Mutations in an antibody Fv directed at UPF0235 protein CJD35_18490

The target was the bacterial UPF0235 protein CJD35_18490: MARPKVSCPPRADILALVDGAGRLPVRVTPNASADAITLATADGILHVRTTATPEGGKANEAVLKLLAAALGQPVSALELLRGSTGRNKIVRVI

The starting Fv, with heavy (HC) and light (LC) chains each numbered sequentially: VH: EVQLVESGGGLVQPGGSLKLSCAASGFTFSDHYMNWVRQAPGKGLEWVARILNKDGDYDTYYADSVKDRFTISRDDSKNTAYLQMNNLKTEDTAVYYCARVDGDEEDPGFYWGQGTLVTVSS VL: QTVVTQEPSLTVSPGGTVTLTCGSSTGAGARLLQANWVQQKPGQAPRGLIGSATNRYSGTPARFSGSLLGGKAALTLSGVQPEDEAEYYCLLVYRQRMVFGGGTKLTVL

Modelled complex:
């Protein structure tokens, strides 16, 4: 079964949230019904929903893959800086 | 019920200092970024400063008009954000609001305090 | 410097429909999908109405709707009530900074 396209904002809108040090705040909802990326309200956090479970770093891997696809970058260009065990994460973007 | 209560406003002379507090309740304070927004008399809203939470290394951001004069901080153990204002100018006269915007569907909202008046006058 | 532009004032009759718009000078940090709308009635603190361009916050009346229209964010009030007389601010986030528009003063006559 082919995976549905991920609902996400344009690349430029995601990049507009990245701070001057290349850091992107992310909040993750694991065990979601579908993968999705949505823009935050006025708090500057990018919201990521993933079907992946929170255990064993699966959600972390899924989030980096979703962000990489949305940004048109390889996963190796992204780094999880904080929040390996929590829903609130900081990702470095080139 | 989400509540934000600012305090510490008052009358101060140009060049003086003042520290504002924002006491938060009704939500998990440590999960949220906090902002200060001000409104000069008869004018619109102007963003002043933002502080991230622990996940964001408590990074801070400032409007150019206040950079190097104002310092935003927080104490998560007291559910309180602060704004230290130094070298105050007459153009800093405003009502100062603290604000918390929601970033996810579980705790939606864009919450504001009542504001505290800062008057900078000779 | 990112600038967010709103109509300075608009007038509408009770029961009427009015649309407020929000544009950005930069494009990048002013992507309209993250627009927030804030209401401020005279002598009161601001109140959040809509986030992420279209999502009503809890307590926002259904007569308020957010949308994207002609390259701008839009706030439409349908069936306007006298208590909707207020100033309405649009804001965006760019590189972790809030950028407010100048506000639209809505008069209900």
């Amino acid at each position: 079964m082919a995976r549905p396209k991920v609902s996400c904002p344009p690349r430029a809108d995601i990049l507009a949230l990245v701070d001057g040090a290349g850091r992107l705040p992310v909040r993750v909802t694991p065990n979601a019904s579908a993968d999705a990326i949505t823009l935050a309200t006025a708090d500057g956090i990018l919201h990521v929903r993933t079907t992946a479970t929170p255990e064993g770093g699966k959600a972390n891997e899924a989030v980096l893959k979703l962000l990489a696809a949305a940004l048109g970058q390889p996963v190796s260009a992204l780094e999880l800086l904080r929040g390996s065990t929590g829903r609130n994460k900081i990702v470095r973007v080139i | 019920e989400v509540q934000l209560v600012e305090s510490g406003g008052g009358l101060v002379q140009p060049g003086g200092s003042l520290k504002l507090s924002c006491a938060a309740s009704g939500f998990t304070f440590s999960d949220h970024y906090m902002n200060w927004v001000r409104q000069a008399p008869g004018k619109g809203l102007e963003w002043v400063a933002r502080i991230l939470n622990k996940d964001g290394d408590y990074d801070t951001y400032y409007a150019d008009s206040v950079k190097d004069r104002f310092t935003i901080s927080r104490d998560d153990s007291k559910n309180t954000a602060y704004l230290q204002m130094n070298n105050l100018k007459t153009e800093d006269t405003a009502v100062y609001y603290c604000a918390r915007v929601d970033g996810d569907e579980e705790d939606p909202g864009f919450y504001w305090g009542q504001g505290t008046l800062v008057t900078v006058s000779s | 410097q990112t600038v967010v532009t709103q109509e300075p004032s608009l007038t509408v009759s009770p029961g009427g429909t009015v649309t407020l718009t929000c544009g950005s000078s930069t494009g990048a940090g002013a992507r309209l999908l993250q627009a927030n709308w804030v209401q401020q009635k005279p002598g009161q603190a601001p109140r959040g109405l809509i986030g992420s361009a279209t999502n009503r916050y809890s307590g926002t009346p259904a007569r308020f709707s957010g949308s994207l229209l002609g390259g701008k964010a839009a706030l439409t009030l349908s069936g306007v009530q006298p208590e909707d007389e207020a100033e309405y601010y649009c804001l965006l986030v760019y590189r972790q900074r809030m950028v407010f528009g100048g506000g639209t003063k809505l008069t209900v006559l």

All structures and binding effects described here were predicted, not measured.

Variant 1. LC Leu33 to Pro, in CDR-L1, reduced predicted binding relative to the template (the best design so far, initially the starting Fv). The leucine had rested against target Leu39, and the mutant could not be placed reliably. Proline probably sacrificed this hydrophobic contact and may have distorted the loop.

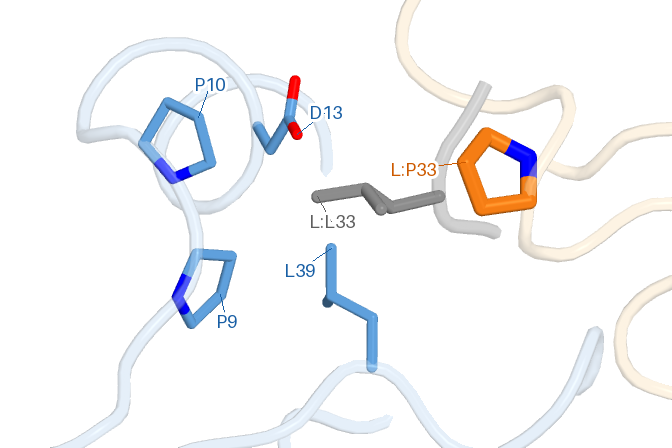
LC Leu33 to Pro beside target Pro10, Asp13 and Leu39, with the old side chain gray, the new one orange and target residues blue. Only one of the repeated predictions is pictured each time, with dashes for its possible hydrogen bonds; the discussion ignores those that don't recur across predictions.

Variant 2. With the framework mutation LC Gly51 to Gln, computed binding went down. The glycine had only grazed target Thr41. No dependable complex emerged with glutamine, perhaps because there was little room for a side chain.

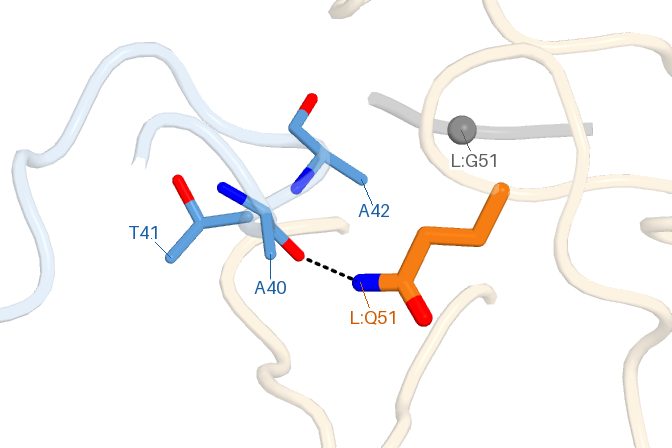
LC Gly51 to Gln with target Ala40, Thr41 and Ala42.

Variant 3. LC Gln96 to Trp, in CDR-L3, was predicted to impair binding. Glutamine had hydrogen-bonded to the target backbone at Leu17 and Gly44 while lying against Pro25. The mutant's position was uncertain, but a bulky indole was unlikely to reproduce the bonds of an amide, which can both donate and accept.

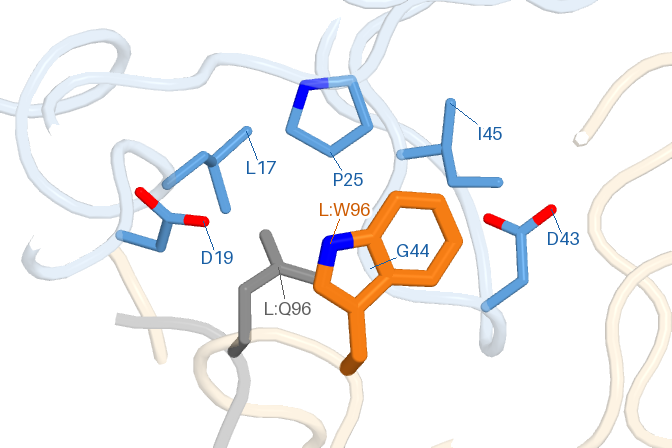
LC Gln96 to Trp with target Leu17, Pro25 and Gly44.

Variant 4. LC Gly51 to His was computed to be unfavorable. Glycine's slight contact with target Thr41 gave way to an unreliable model, as with glutamine. Together, the mutations suggested that this position needed glycine's small size or backbone freedom.

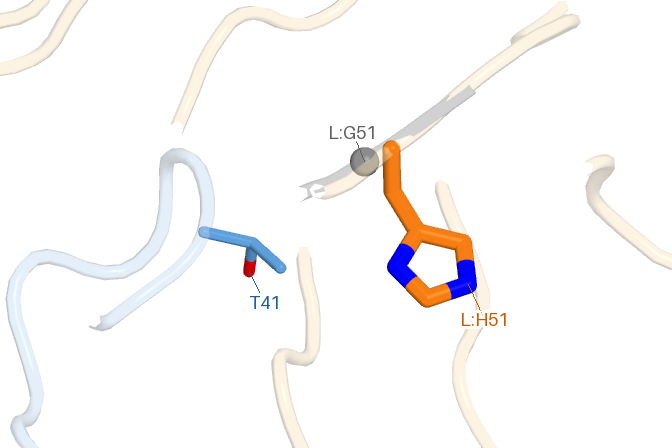
LC Gly51 to His with target Thr41.

Variant 5. LC Gly29 to Arg, in CDR-L1, lowered computed binding. The glycine had no consistent contact with the target, and the mutant had no well-defined placement, so contacts did not explain the result. An altered loop shape was one possibility.

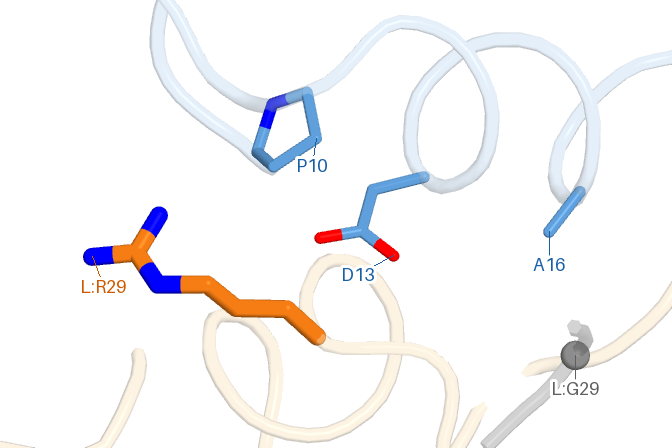
LC Gly29 to Arg, overlaid on the earlier design's pose, with target Pro10, Asp13 and Ala16.

Variant 6. For HC Arg50 to Gly, in CDR-H2, predicted binding was reduced. Arginine had hydrogen-bonded to the backbone of target Ala42 and Asp43 and packed against the latter. Removing the side chain presumably released this loop, although the resulting complex was too uncertain to inspect.

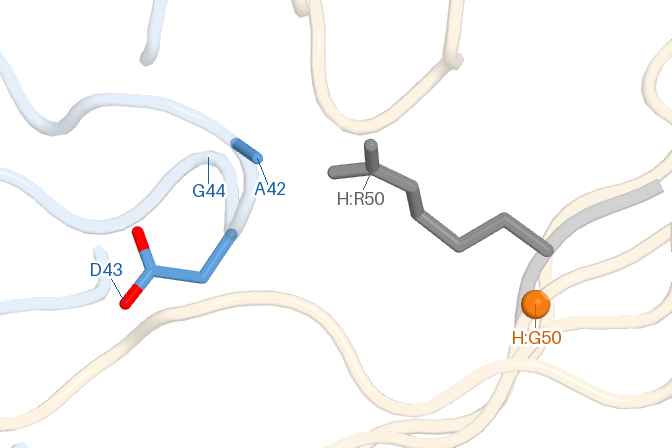
HC Arg50 to Gly with target Ala42, Asp43 and Gly44.

Variant 7. HC Glu105 to Gln, in CDR-H3, was predicted to impair binding. Glutamate had merely brushed target Arg49, and the mutant yielded no trustworthy arrangement. Because glutamine is similar in size but neutral, a loss of longer-range charge attraction was plausible.

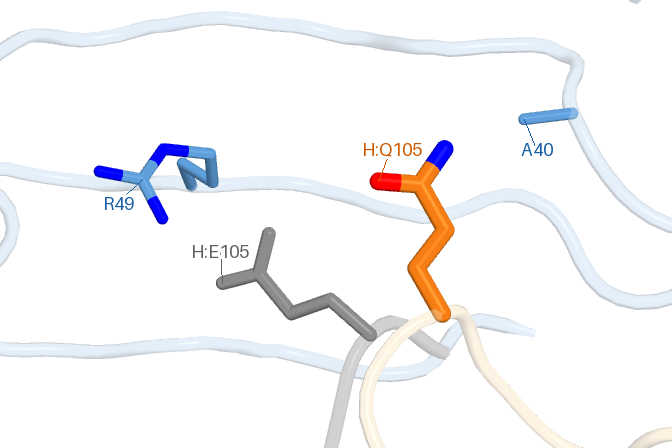
HC Glu105 to Gln with target Ala40 and Arg49.

Variant 8. LC Met98 to Trp, in CDR-L3, improved predicted binding, and this variant became the template. Methionine had scarcely reached target Ala42, whereas tryptophan packed against it and hydrogen-bonded to its backbone. The indole NH, a donor that methionine lacks, probably helped. Elsewhere, LC Tyr57 gained a hydrogen bond to target Thr41, LC Val93 exchanged contact with target Gly44 for Leu17, and LC Asn36 stopped packing against target Ala42.

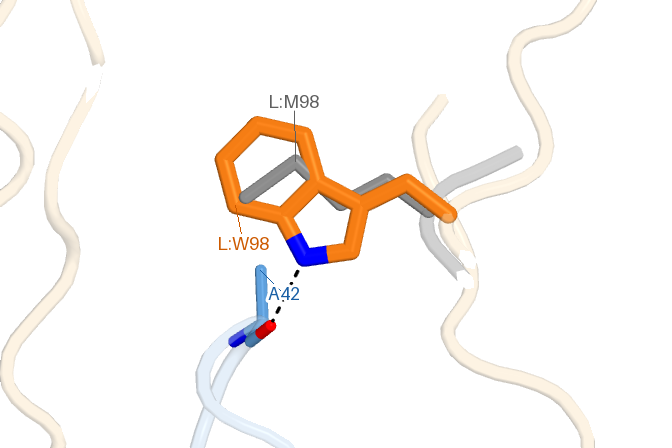
LC Met98 to Trp with target Ala42.

Variant 9. When LC Leu33 to Pro was repeated on the new template, computed binding again went down. Leucine had lain against target Pro10, Asp13 and Leu39, but proline held no lasting contact. Hydrogen bonds from HC Arg50, HC Gly103 and LC Tyr57 to target Ala42, Asp43 and Thr41, respectively, also disappeared. New packing of LC Ala30 against target Asp13 and LC Arg31 against target Leu17 apparently did not compensate.

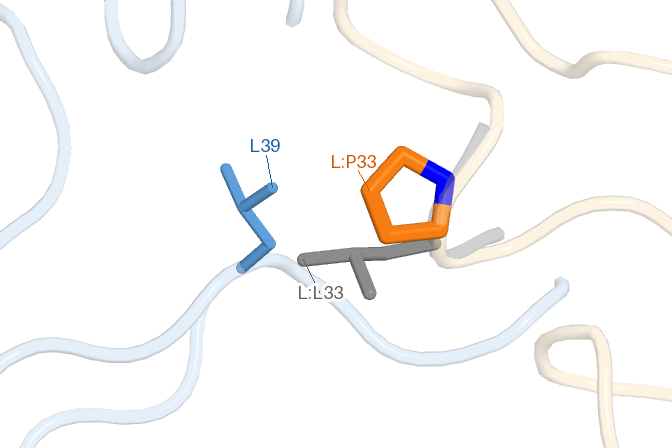
LC Leu33 to Pro with target Leu39, the old binder overlaid on the new pose.

Variant 10. HC Arg50 to Asn was computed to be unfavorable. Like glycine, asparagine left the binding geometry unresolved. Polarity alone thus seemed insufficient: engaging target Ala42 and Asp43 probably required arginine's length, its charge, or both.

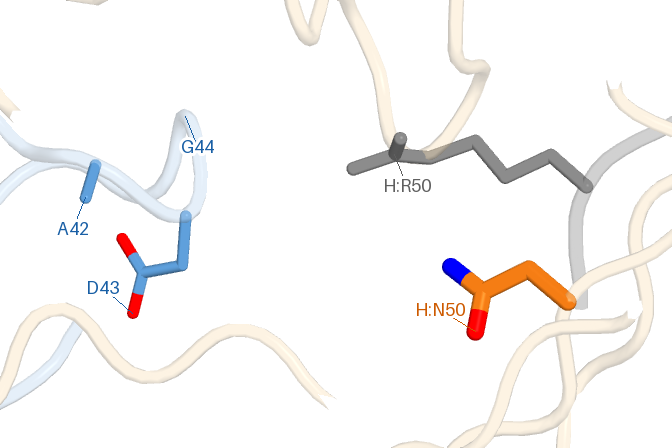
HC Arg50 to Asn with target Ala42, Asp43 and Gly44.

Variant 11. With HC Asp102 to Ser, in CDR-H3, computed binding went up, and the mutation joined the template. Aspartate had formed a salt bridge with target Arg27 but sat near the like charge of target Asp43. Neutral serine touched that residue only lightly, probably relieving the repulsion, while HC Asp104 took up packing and a salt bridge with target Arg27. LC Ser52 also gained a hydrogen bond to the backbone of target Ala40, although LC Trp98 no longer packed against target Ala42.

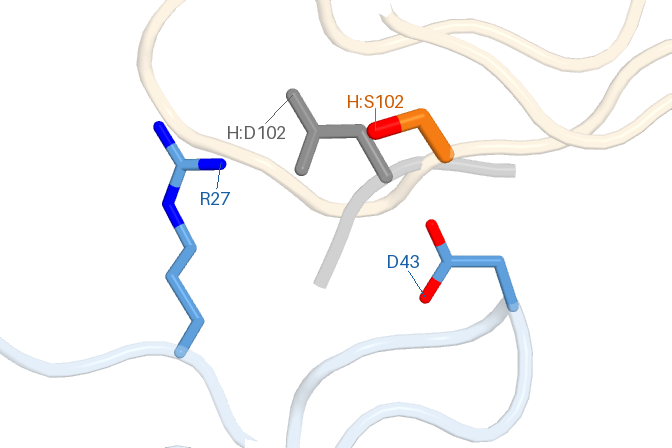
HC Asp102 to Ser with target Arg27 and Asp43.

Variant 12. LC Tyr94 to Phe, in CDR-L3, greatly reduced predicted binding. Tyrosine had leaned on target Ala16, whereas phenylalanine made no persistent contact. A new salt bridge between HC Glu105 and target Arg49 did not offset the loss. The hydroxyl may have helped position the ring or loop, but the contacts did not fully explain so large an effect.

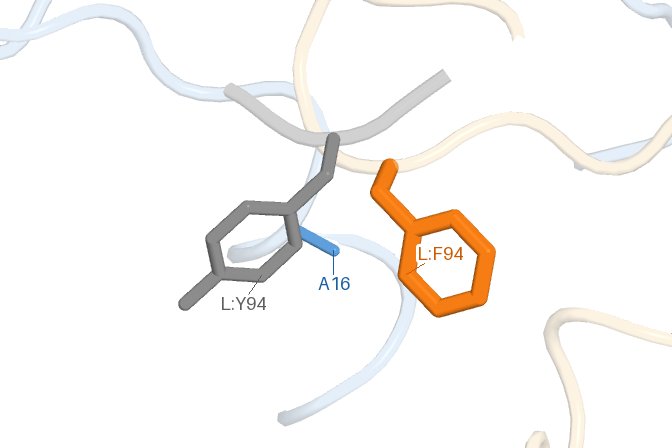
LC Tyr94 to Phe with target Ala16.

Variant 13. LC Asn36 to Val, in CDR-L1, left predicted binding essentially unchanged, and the template kept asparagine. Valine packed against target Ala42, which asparagine had only skimmed, but the added nonpolar contact brought no evident net benefit.

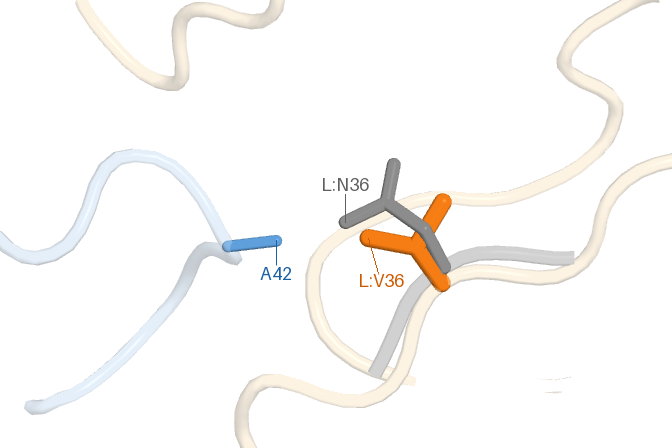
LC Asn36 to Val with target Ala42.

Variant 14. HC Gly56 to Trp, in CDR-H2, was computed to be strongly unfavorable. Glycine had made glancing contact with target Arg23 and Ile90. Tryptophan spread across target Pro25, Val26, Ile45, Asn88, Lys89 and Ile90, and LC Leu33 gained packing against target Leu39. These additions did not account for the decline, which may have reflected crowding or strain in a turn suited to glycine.

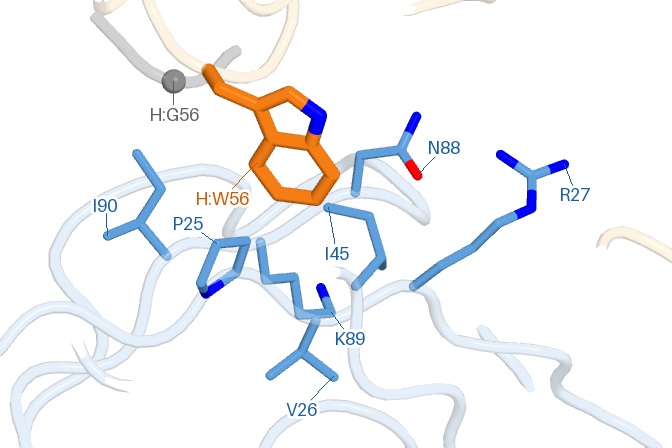
HC Gly56 to Trp with target Pro25, Val26, Ile45, Asn88, Lys89 and Ile90.

Variant 15. LC Arg31 to Gly, in CDR-L1, was predicted to improve binding and was retained. Although arginine had formed a salt bridge with target Asp13 in the starting Fv, in this template it only packed against target Ala16. Glycine just reached target Asp13, against which LC Leu33 now packed. Removing the long side chain may have let the loop settle more comfortably.

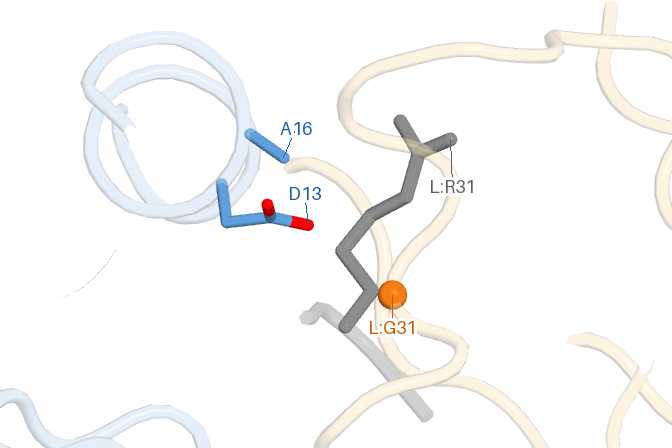
LC Arg31 to Gly with target Asp13 and Ala16.

The best design combined LC Met98 to Trp, HC Asp102 to Ser and LC Arg31 to Gly. Its interface was modelled with confidence, and its predicted binding was greatly improved over the start.

Final sequence: VH: EVQLVESGGGLVQPGGSLKLSCAASGFTFSDHYMNWVRQAPGKGLEWVARILNKDGDYDTYYADSVKDRFTISRDDSKNTAYLQMNNLKTEDTAVYYCARVSGDEEDPGFYWGQGTLVTVSS VL: QTVVTQEPSLTVSPGGTVTLTCGSSTGAGAGLLQANWVQQKPGQAPRGLIGSATNRYSGTPARFSGSLLGGKAALTLSGVQPEDEAEYYCLLVYRQRWVFGGGTKLTVL

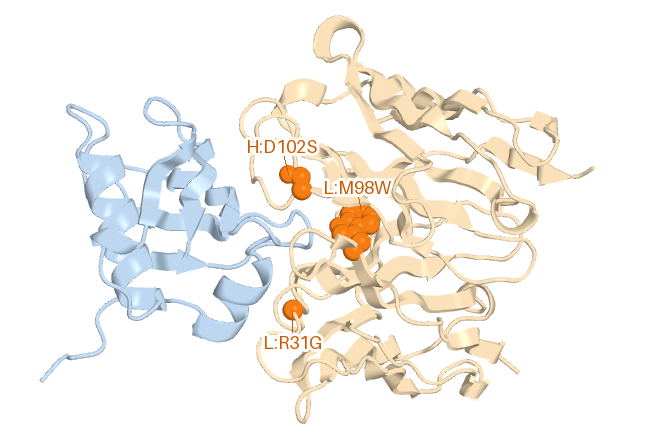
The final complex, with the target pale blue, the Fv pale orange and side chains that differ from the start as orange spheres.

Overall, the predictions favored a binder that surrounded the target loop from Ala40 to Gly44 with hydrogen-bonding groups. In the final model, HC Arg50 and LC Ser52, Gln96 and Trp98 bonded to its backbone, LC Asn36 and Tyr57 to target Thr41, and the HC Gly103 backbone to target Asp43. Among the residues compared, the preferences were a long, positive donor at HC 50, an amide at LC 96 and an indole at LC 98. Aliphatic HC Val101, LC Leu91 and LC Val93 enclosed target Ala42, while leucine at LC 33 and tyrosine at LC 94 extended the packing to target Leu39 and the helix bearing Asp13 and Ala16.

The models paired acidic HC Asp57, Asp59 and Asp104 with target arginines and favored keeping HC Glu105, but preferred neutral serine at HC 102, beside target Asp43. They also favored glycine at LC 29, LC 31, LC 51 and HC 56. The changes to avoid, by these predictions, were bulky side chains at those glycine positions or LC 96, proline at LC 33, shortening HC Arg50 and removing the hydroxyl of LC Tyr94.